Student: What surface does this nanobody cover on its target, a MerR transcriptional regulator from Syntrophobacteraceae?

The target is: MVEKRFCIVRRSTFYGSHFWGLTLAELASLCGVHPDLIIRFVHLGLLDPLEERDGVPSLFAPSSVDRVHKIVRLRRDLGINYVGIGVVLDLMHRIETLESRLRELERAMIGCRTERP

The starting nanobody is: EVQLVESGGGLVQPGGSLTLSCAASGFTVSTNPTAWYRQAPGKKRELVAGINPDGSTQYADSVKGRFTISRDNAKNSVYLQMNSLRAEDTAVYYCAALIEDDDRNRERLYWGQGTLVTVSS

The two are predicted to dock like this:
């Protein structure tokens, strides 16, 4: 099992027909899943679209490809339900946020020690 | 806070040229995709030109060969050079950026206030 942080993806890529991102059909195609599964993830709160038209998701950020892959892998590899997957994803986000804040505090502590007039 | 401030719009004759500027703050244009959109009266907002962090660009077919998007990373600004202007280019032009917030599943589109370009004799 690879223990690396989630992959470092360069900021944006042109995967779809829209400059900013992907239609529902394009996201589903790139992920190798049926569009109904993507819609289910949106309804479960696991995935957020960039735009909705009349309550229907219409545009997704390119990062959604990685997000869908994470959900599918967690379902397949751990066998947990989608509610549990949502909790895992939230906890992973909190860990990354706390690690980022720790790095900022460490830099602030170093700066404080060096600010002796 | 993310801000996009457009400037350079105005009245120009057909066949003329204008350069639009978009000054960005709260993010960097070198690491976030940015674009120019326009909205003519009674029409939907449409993509005019976009530039990715890697420097690749995309243009609407209607402006290819006449408009050029560029950026200046040192000034944190994006530009749209508009040449051979036509009456149908009359619109409010908007600068936009796609920016990831602290929540990695939340990328958002940010828009400027717009700058009016009128092409009229």
């Amino acid at each position: 099992m690879v223990e690396k942080r989630f992959c470092i993806v360069r900021r944006s890529t042109f995967y779809g027909s829209h400059f900013w991102g992907l239609t529902l059909a394009e996201l589903a195609s790139l992920c190798g899943v049926h569009p109904d599964l993507i819609i289910r993830f949106v309804h479960l709160g696991l995935l957020d679209p960039l735009e909705e038209r009349d309550g229907v998701p219409s545009l997704f950020a390119p990062s959604s490809v990685d997000r869908v892959h994470k959900i599918v892998r967690l379902r397949r590899d751990l066998g947990i339900n989608y509610v549990g997957i949502g909790v895992v994803l939230d906890l992973m986000h909190r860990i990354e946020t706390l690690e980022s804040r720790l790095r900022e505090l460490e830099r602030a502590m170093i700066g404080c020690r060096t600010e002796r007039p | 806070e993310v801000q996009l401030v457009e400037s350079g719009g105005g009245l120009v004759q057909p066949g003329g040229s204008l350069t639009l500027s978009c000054a960005a703050s709260g993010f960097t244009v070198s690491t976030n995709p940015t674009a120019w959109y326009r909205q003519a009266p009674g029409k939907k907002r449409e993509l005019v030109a976009g530039i990715n962090p890697d420097g690749s660009t995309q243009y609407a077919d209607s402006v290819k060969g006449r408009f050029t998007i560029s950026r200046d990373n040192a000034k944190n600004s994006v530009y749209l050079q508009m040449n051979s202007l036509r009456a149908e280019d009359t619109a409010v032009y908007y600068c936009a950026a796609l920016i990831e917030d602290d929540d990695r599943n939340r990328e958002r589109l940010y828009w400027g206030q717009g700058t009016l370009v009128t092409v009229s004799s």

Tutor: It covers an aromatic loop bearing target Phe19 and Trp20, and a more polar stretch around Asp48, Ser63 and Arg67. Numbering is sequential along each chain, with no antibody scheme. All structures and binding outcomes here are computed predictions, not measurements.

Student: Each step is compared with the best design so far, the parent. What does G50Y+N105H do?

Tutor: It is predicted to weaken binding. In the parent, binder Gly50 grazes target Phe19 and binder Asn105 rests against target Arg67. The variant cannot be placed reliably, so contacts offer no explanation.

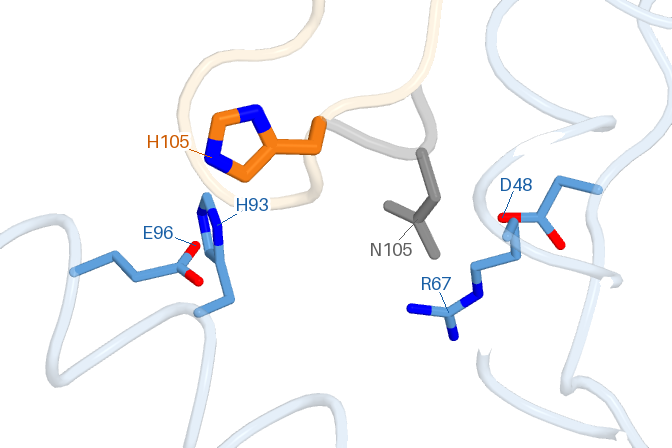
N105H near target Asp48, Arg67, His93 and Glu96, with the old side chain gray, the new one orange and target residues blue. These views use one predicted model apiece and draw its polar contacts as dashes; the text counts only contacts that most of the models share.

Student: What about N52K?

Tutor: Predicted binding is improved, making this the parent. In CDR2, Asn52 hydrogen-bonds to target Ser12 and touches Phe14 and Phe19, whereas lysine lies against Tyr15 and Phe19. The pose shifts: binder Gln58 leaves target Phe14, while CDR3 reaches target His93 and settles against Asp48. The benefit may come from this wider rearrangement.

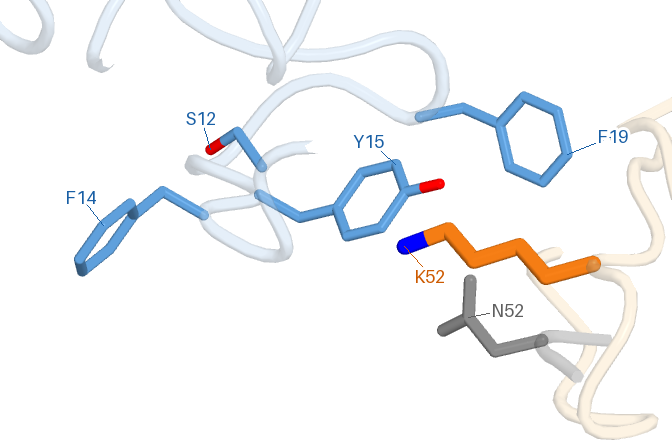
N52K with target Ser12, Phe14, Tyr15 and Phe19.

Student: And N105G, in CDR3?

Tutor: Predicted affinity increases, and the substitution is kept. Asparagine leans on target His93, while glycine hydrogen-bonds to it through the backbone. Glycine's flexibility may let the loop adopt the necessary shape.

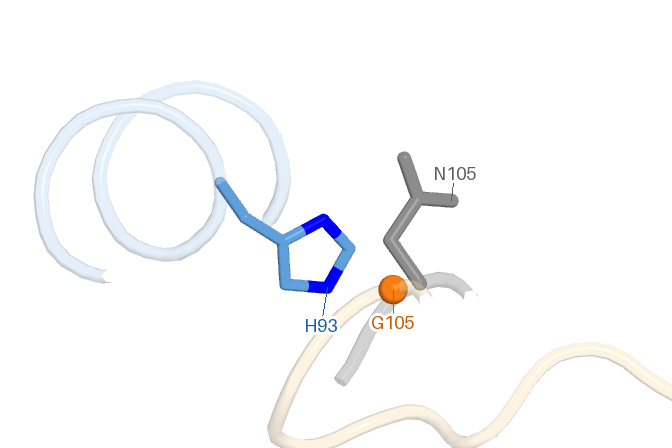
N105G beside target His93.

Student: How does L109P fare?

Tutor: It is predicted to weaken binding greatly. Leu109 in CDR3 contacts target Trp20 and Leu50, but proline retains only Leu50. Uncovering the tryptophan probably costs more than binder Glu107 gains from a new hydrogen bond to the backbone of target Ser63.

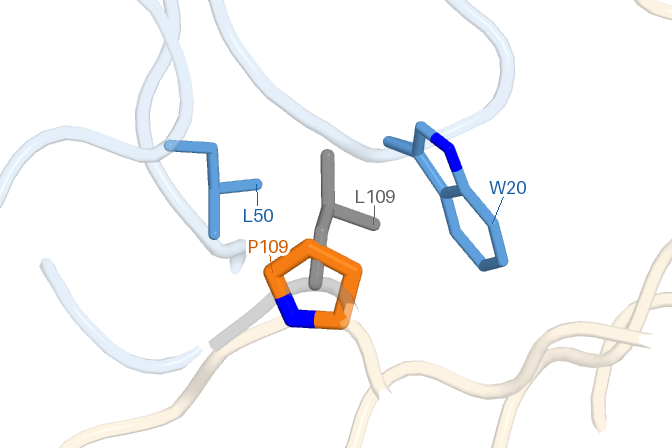
L109P with target Trp20 and Leu50.

Student: What happens with P33I+T34I, in CDR1?

Tutor: Predicted binding is reduced. Binder Ile33 keeps proline's contacts with target Phe19 and Trp20 and adds Tyr15, while position 34 stays peripheral. These contacts do not explain the loss, though proline's rigidity may help shape the loop.

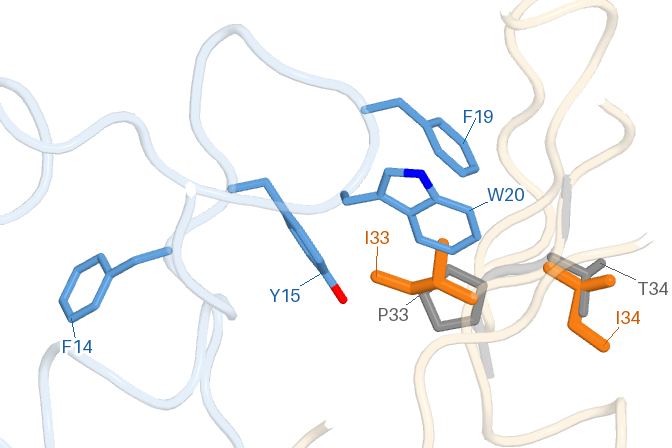
P33I+T34I with target Phe14, Tyr15, Phe19 and Trp20.

Student: And P33I+R106G?

Tutor: Predicted affinity decreases sharply. Binder Ile33 behaves as before, but removing Arg106 from CDR3 removes its salt bridge to target Asp48 and its hydrogen bond to the backbone of target Gly45. That plausibly explains the steeper drop.

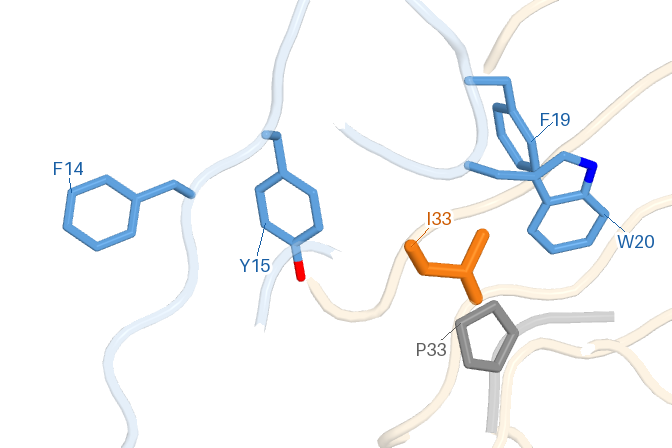
P33I with target Phe14, Tyr15, Phe19 and Trp20.

Student: What does K52L+D102S do?

Tutor: The pair is predicted to diminish binding. Leucine touches target Phe19 as lysine does, while serine in CDR3 loses the backbone hydrogen bond from binder Asp102 to target His93. That loss may matter, but either substitution could be responsible.

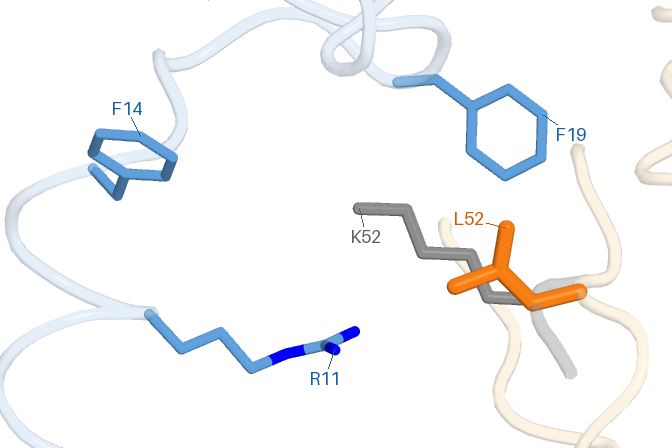
K52L with target Arg11, Phe14 and Phe19.

Student: How about D54G+R106K?

Tutor: Predicted binding is reduced. Binder position 54 makes no lasting contact either way. Lys106 preserves the salt bridge to target Asp48 but not the hydrogen bond to Gly45, suggesting that arginine's branched head supplies more than charge. An effect of glycine on CDR2 is also possible.

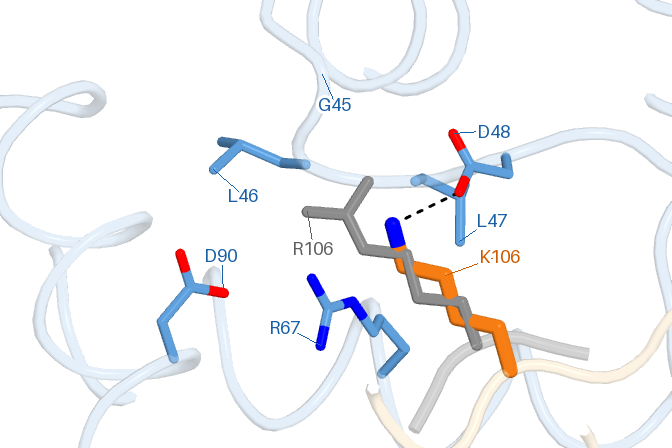
R106K with target Gly45, Leu46, Leu47, Asp48, Arg67 and Asp90.

Student: And R108K?

Tutor: Predicted binding is essentially unchanged, so the parent stays. Either side chain at this CDR3 position only brushes target Leu50.

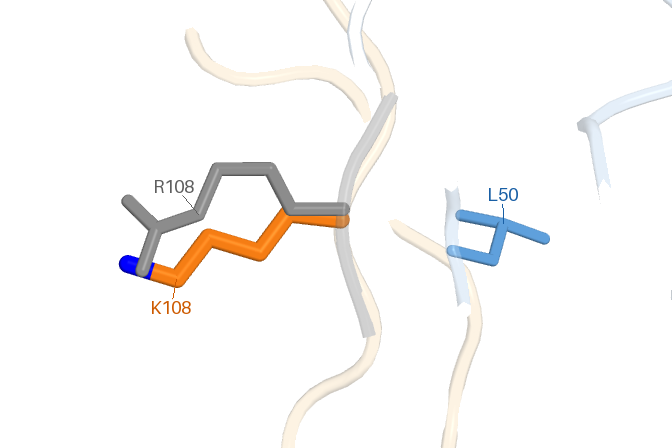
R108K beside target Leu50.

Student: What comes of A97R+R106E?

Tutor: It is predicted to diminish binding severely, and no dependable pose emerges. Binder Ala97, which skims target Trp20, becomes bulky and charged, while glutamate at 106 could repel target Asp48. Both are plausible causes.

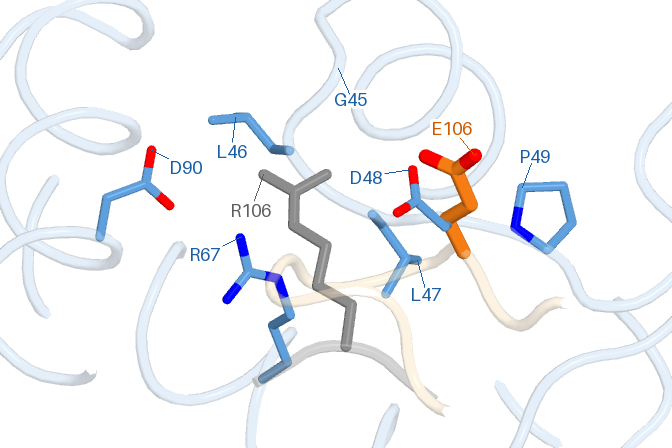
R106E, overlaid on the parent's pose, near target Gly45, Asp48, Arg67 and Asp90.

Student: What about G50I?

Tutor: Predicted affinity decreases greatly. Unlike the glancing glycine, isoleucine in CDR2 presses on target Phe19 and Trp20, but binder Pro33, Ala35 and Lys52 all lose Phe19. Glycine apparently leaves the space that this ring needs.

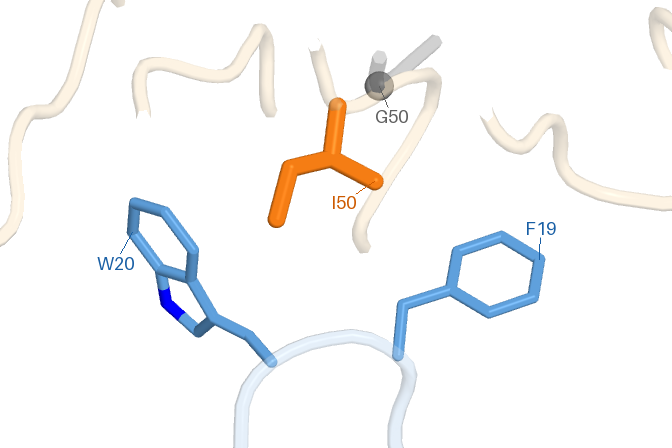
G50I with target Phe19 and Trp20.

Student: And K52N+Q58K, both in CDR2?

Tutor: Predicted binding is much reduced. Both positions keep target Phe19, but binder Asn52 also touches target Ser12 and hydrogen-bonds to Thr13, while binder Lys58 adds target Phe14. This resembles the starting arrangement, which may be less favorable, though the substitutions cannot be separated here.

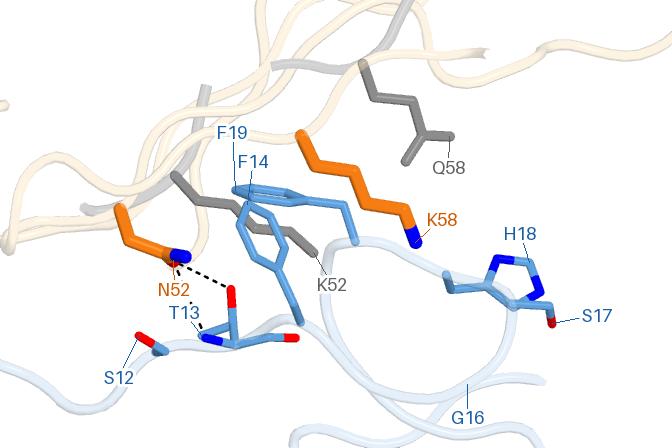
K52N+Q58K near target Ser12, Thr13, Phe14 and Phe19.

Student: What does T34L do?

Tutor: It leaves predicted binding about the same and is not kept. Like threonine, leucine hardly reaches target Phe19 or Trp20, so its extra hydrophobic surface probably goes unused.

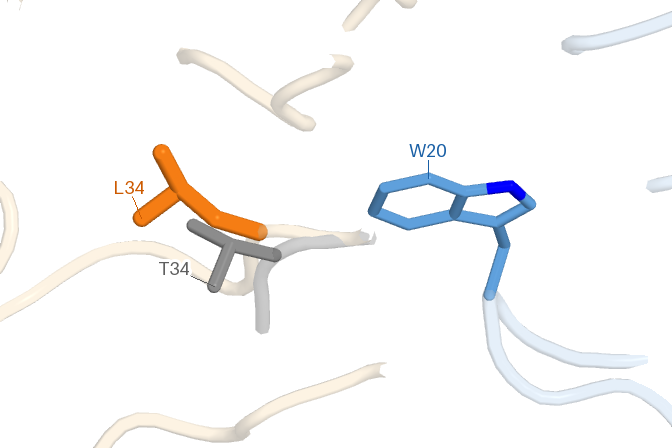
T34L near target Trp20.

Student: And T34I+R108K?

Tutor: Predicted binding is again unchanged, and the parent stays. Both positions remain at the fringe of the interface. This tolerance suggests that P33I is the costly part of P33I+T34I.

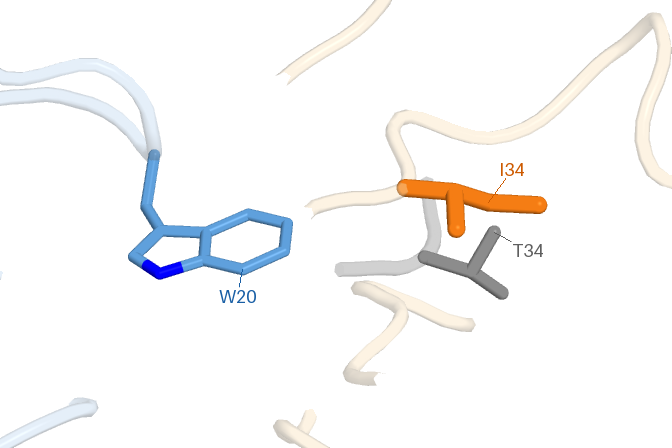
T34I near target Trp20.

Student: How does I99A+D102R fare, in CDR3?

Tutor: It is predicted to boost binding and becomes the parent. Binder position 99 has no stable contact before or after, and Arg102 keeps the backbone hydrogen bond to target His93. Elsewhere, binder Leu98 gains target Ala61, and binder Arg104 forms a salt bridge with target Asp48. The loop may sit better, but neither substitution can take sole credit.

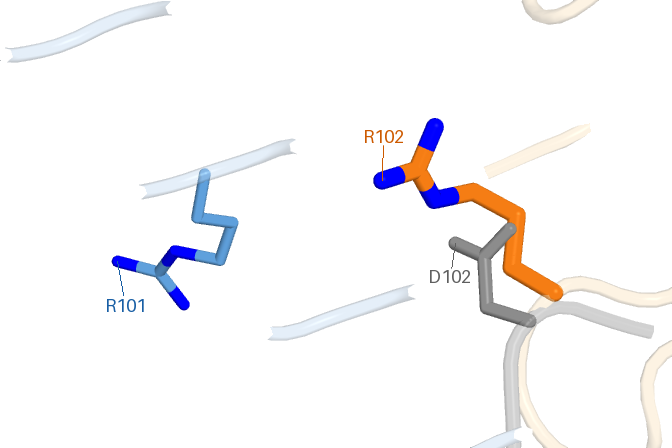
D102R near target Arg101.

Student: What about E107D+R108K?

Tutor: This pair is predicted to strengthen binding, and both are carried forward. Like glutamate, binder Asp107 touches target Ala61 and hydrogen-bonds to Ser63, while binder Lys108 still just grazes target Leu50. Since R108K alone is neutral in an earlier parent, aspartate is the likelier contributor, perhaps making the same bond with a less mobile side chain.

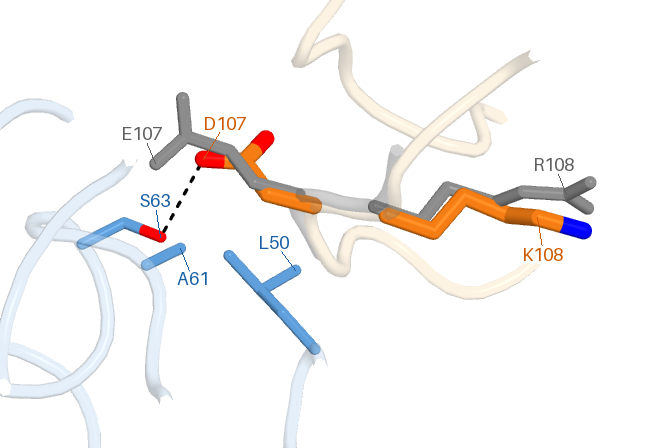
E107D+R108K with target Leu50, Ala61 and Ser63.

Student: And A96F+R106Q?

Tutor: Predicted affinity decreases steeply. Binder Phe96 contacts target Trp20, as alanine does. Gln106 hydrogen-bonds to target Leu46, Asp48 and Arg67, but gives up the salt bridge and the Gly45 bond. Neutral hydrogen bonds may be a poor replacement, or phenylalanine may crowd the tryptophan.

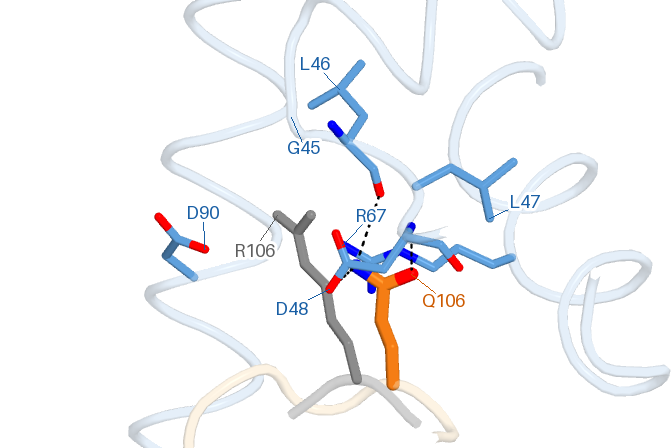
R106Q with target Gly45, Leu46, Leu47, Asp48, Arg67 and Asp90.

Student: What happens with G105T+D107G?

Tutor: It is predicted to weaken binding greatly. Threonine trades the backbone bond to target His93 for contact with Arg67, and glycine loses the bond to target Ser63. Binder Arg104 also loses its salt bridge and Arg106 some of its packing, suggesting that the disturbance spreads along CDR3.

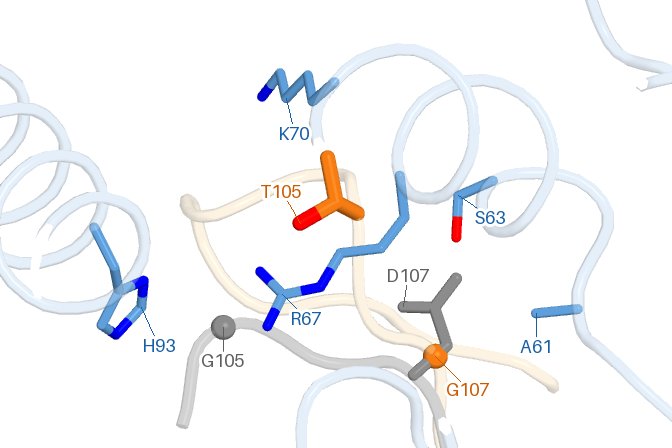
G105T+D107G with target Ala61, Ser63, Arg67, Lys70 and His93.

Student: And K52Y+D107E?

Tutor: Predicted binding is reduced. Tyrosine retains target Tyr15 and Phe19 and adds a hydrogen bond to the Phe19 backbone, while glutamate retains target Ala61 and Ser63. The contacts do not account for the decline, although it fits a preference for aspartate at binder position 107.

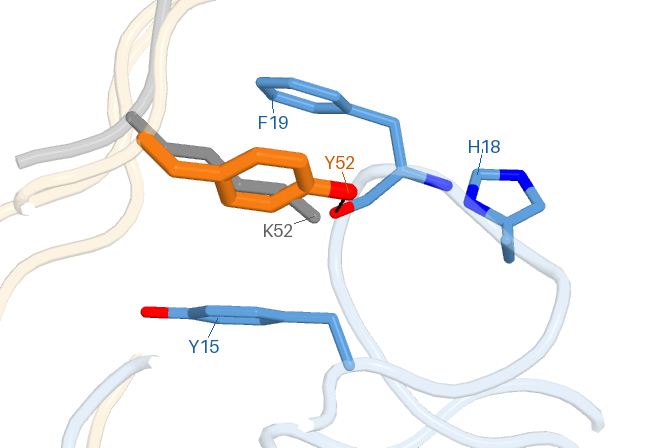
K52Y with target Tyr15, His18 and Phe19.

Student: Which design ranks best overall?

Tutor: The one carrying N52K+I99A+D102R+N105G+E107D+R108K. Its predicted binding is greatly improved over the start, and its interface is modelled with confidence.

Its sequence is: EVQLVESGGGLVQPGGSLTLSCAASGFTVSTNPTAWYRQAPGKKRELVAGIKPDGSTQYADSVKGRFTISRDNAKNSVYLQMNSLRAEDTAVYYCAALAEDRDRGRDKLYWGQGTLVTVSS

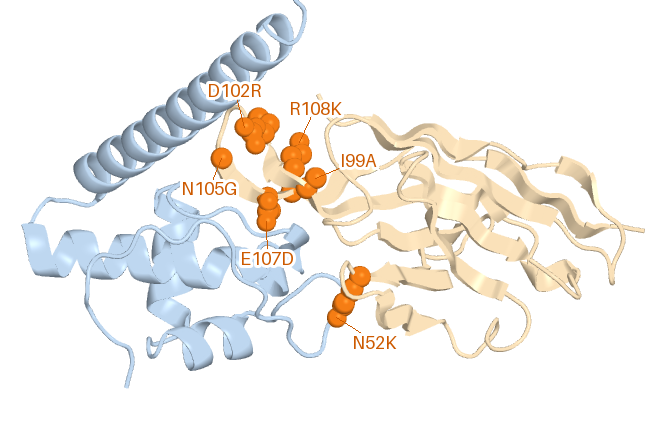
The final complex, with the target pale blue, the binder pale orange and side chains that differ from the start as orange spheres.

Student: What does this target want from a binder?

Tutor: Around target Phe19 and Trp20, the predictions favor a largely hydrophobic cradle of binder Pro33, Ala35, Ala96, Leu98 and Leu109, with framework Tyr37 hydrogen-bonding to the tryptophan. Binder Lys52 and Gln58 flank the phenylalanine, and Gly50 appears to leave it room.

On the polar side, they favor arginines at binder 104 and 106 for target Asp48, a short aspartate at 107 for target Ser63, and backbone bonds from position 102 and Gly105 to target His93. Binder positions 34 and 108 tolerate the substitutions tried.

They disfavor bulk at binder 50, proline at 109, and variants that replace Pro33 or Arg106 or break the CDR3 hydrogen bonds. Extra contacts alone do not ensure better predicted binding, so judge each substitution also by what its neighbors keep.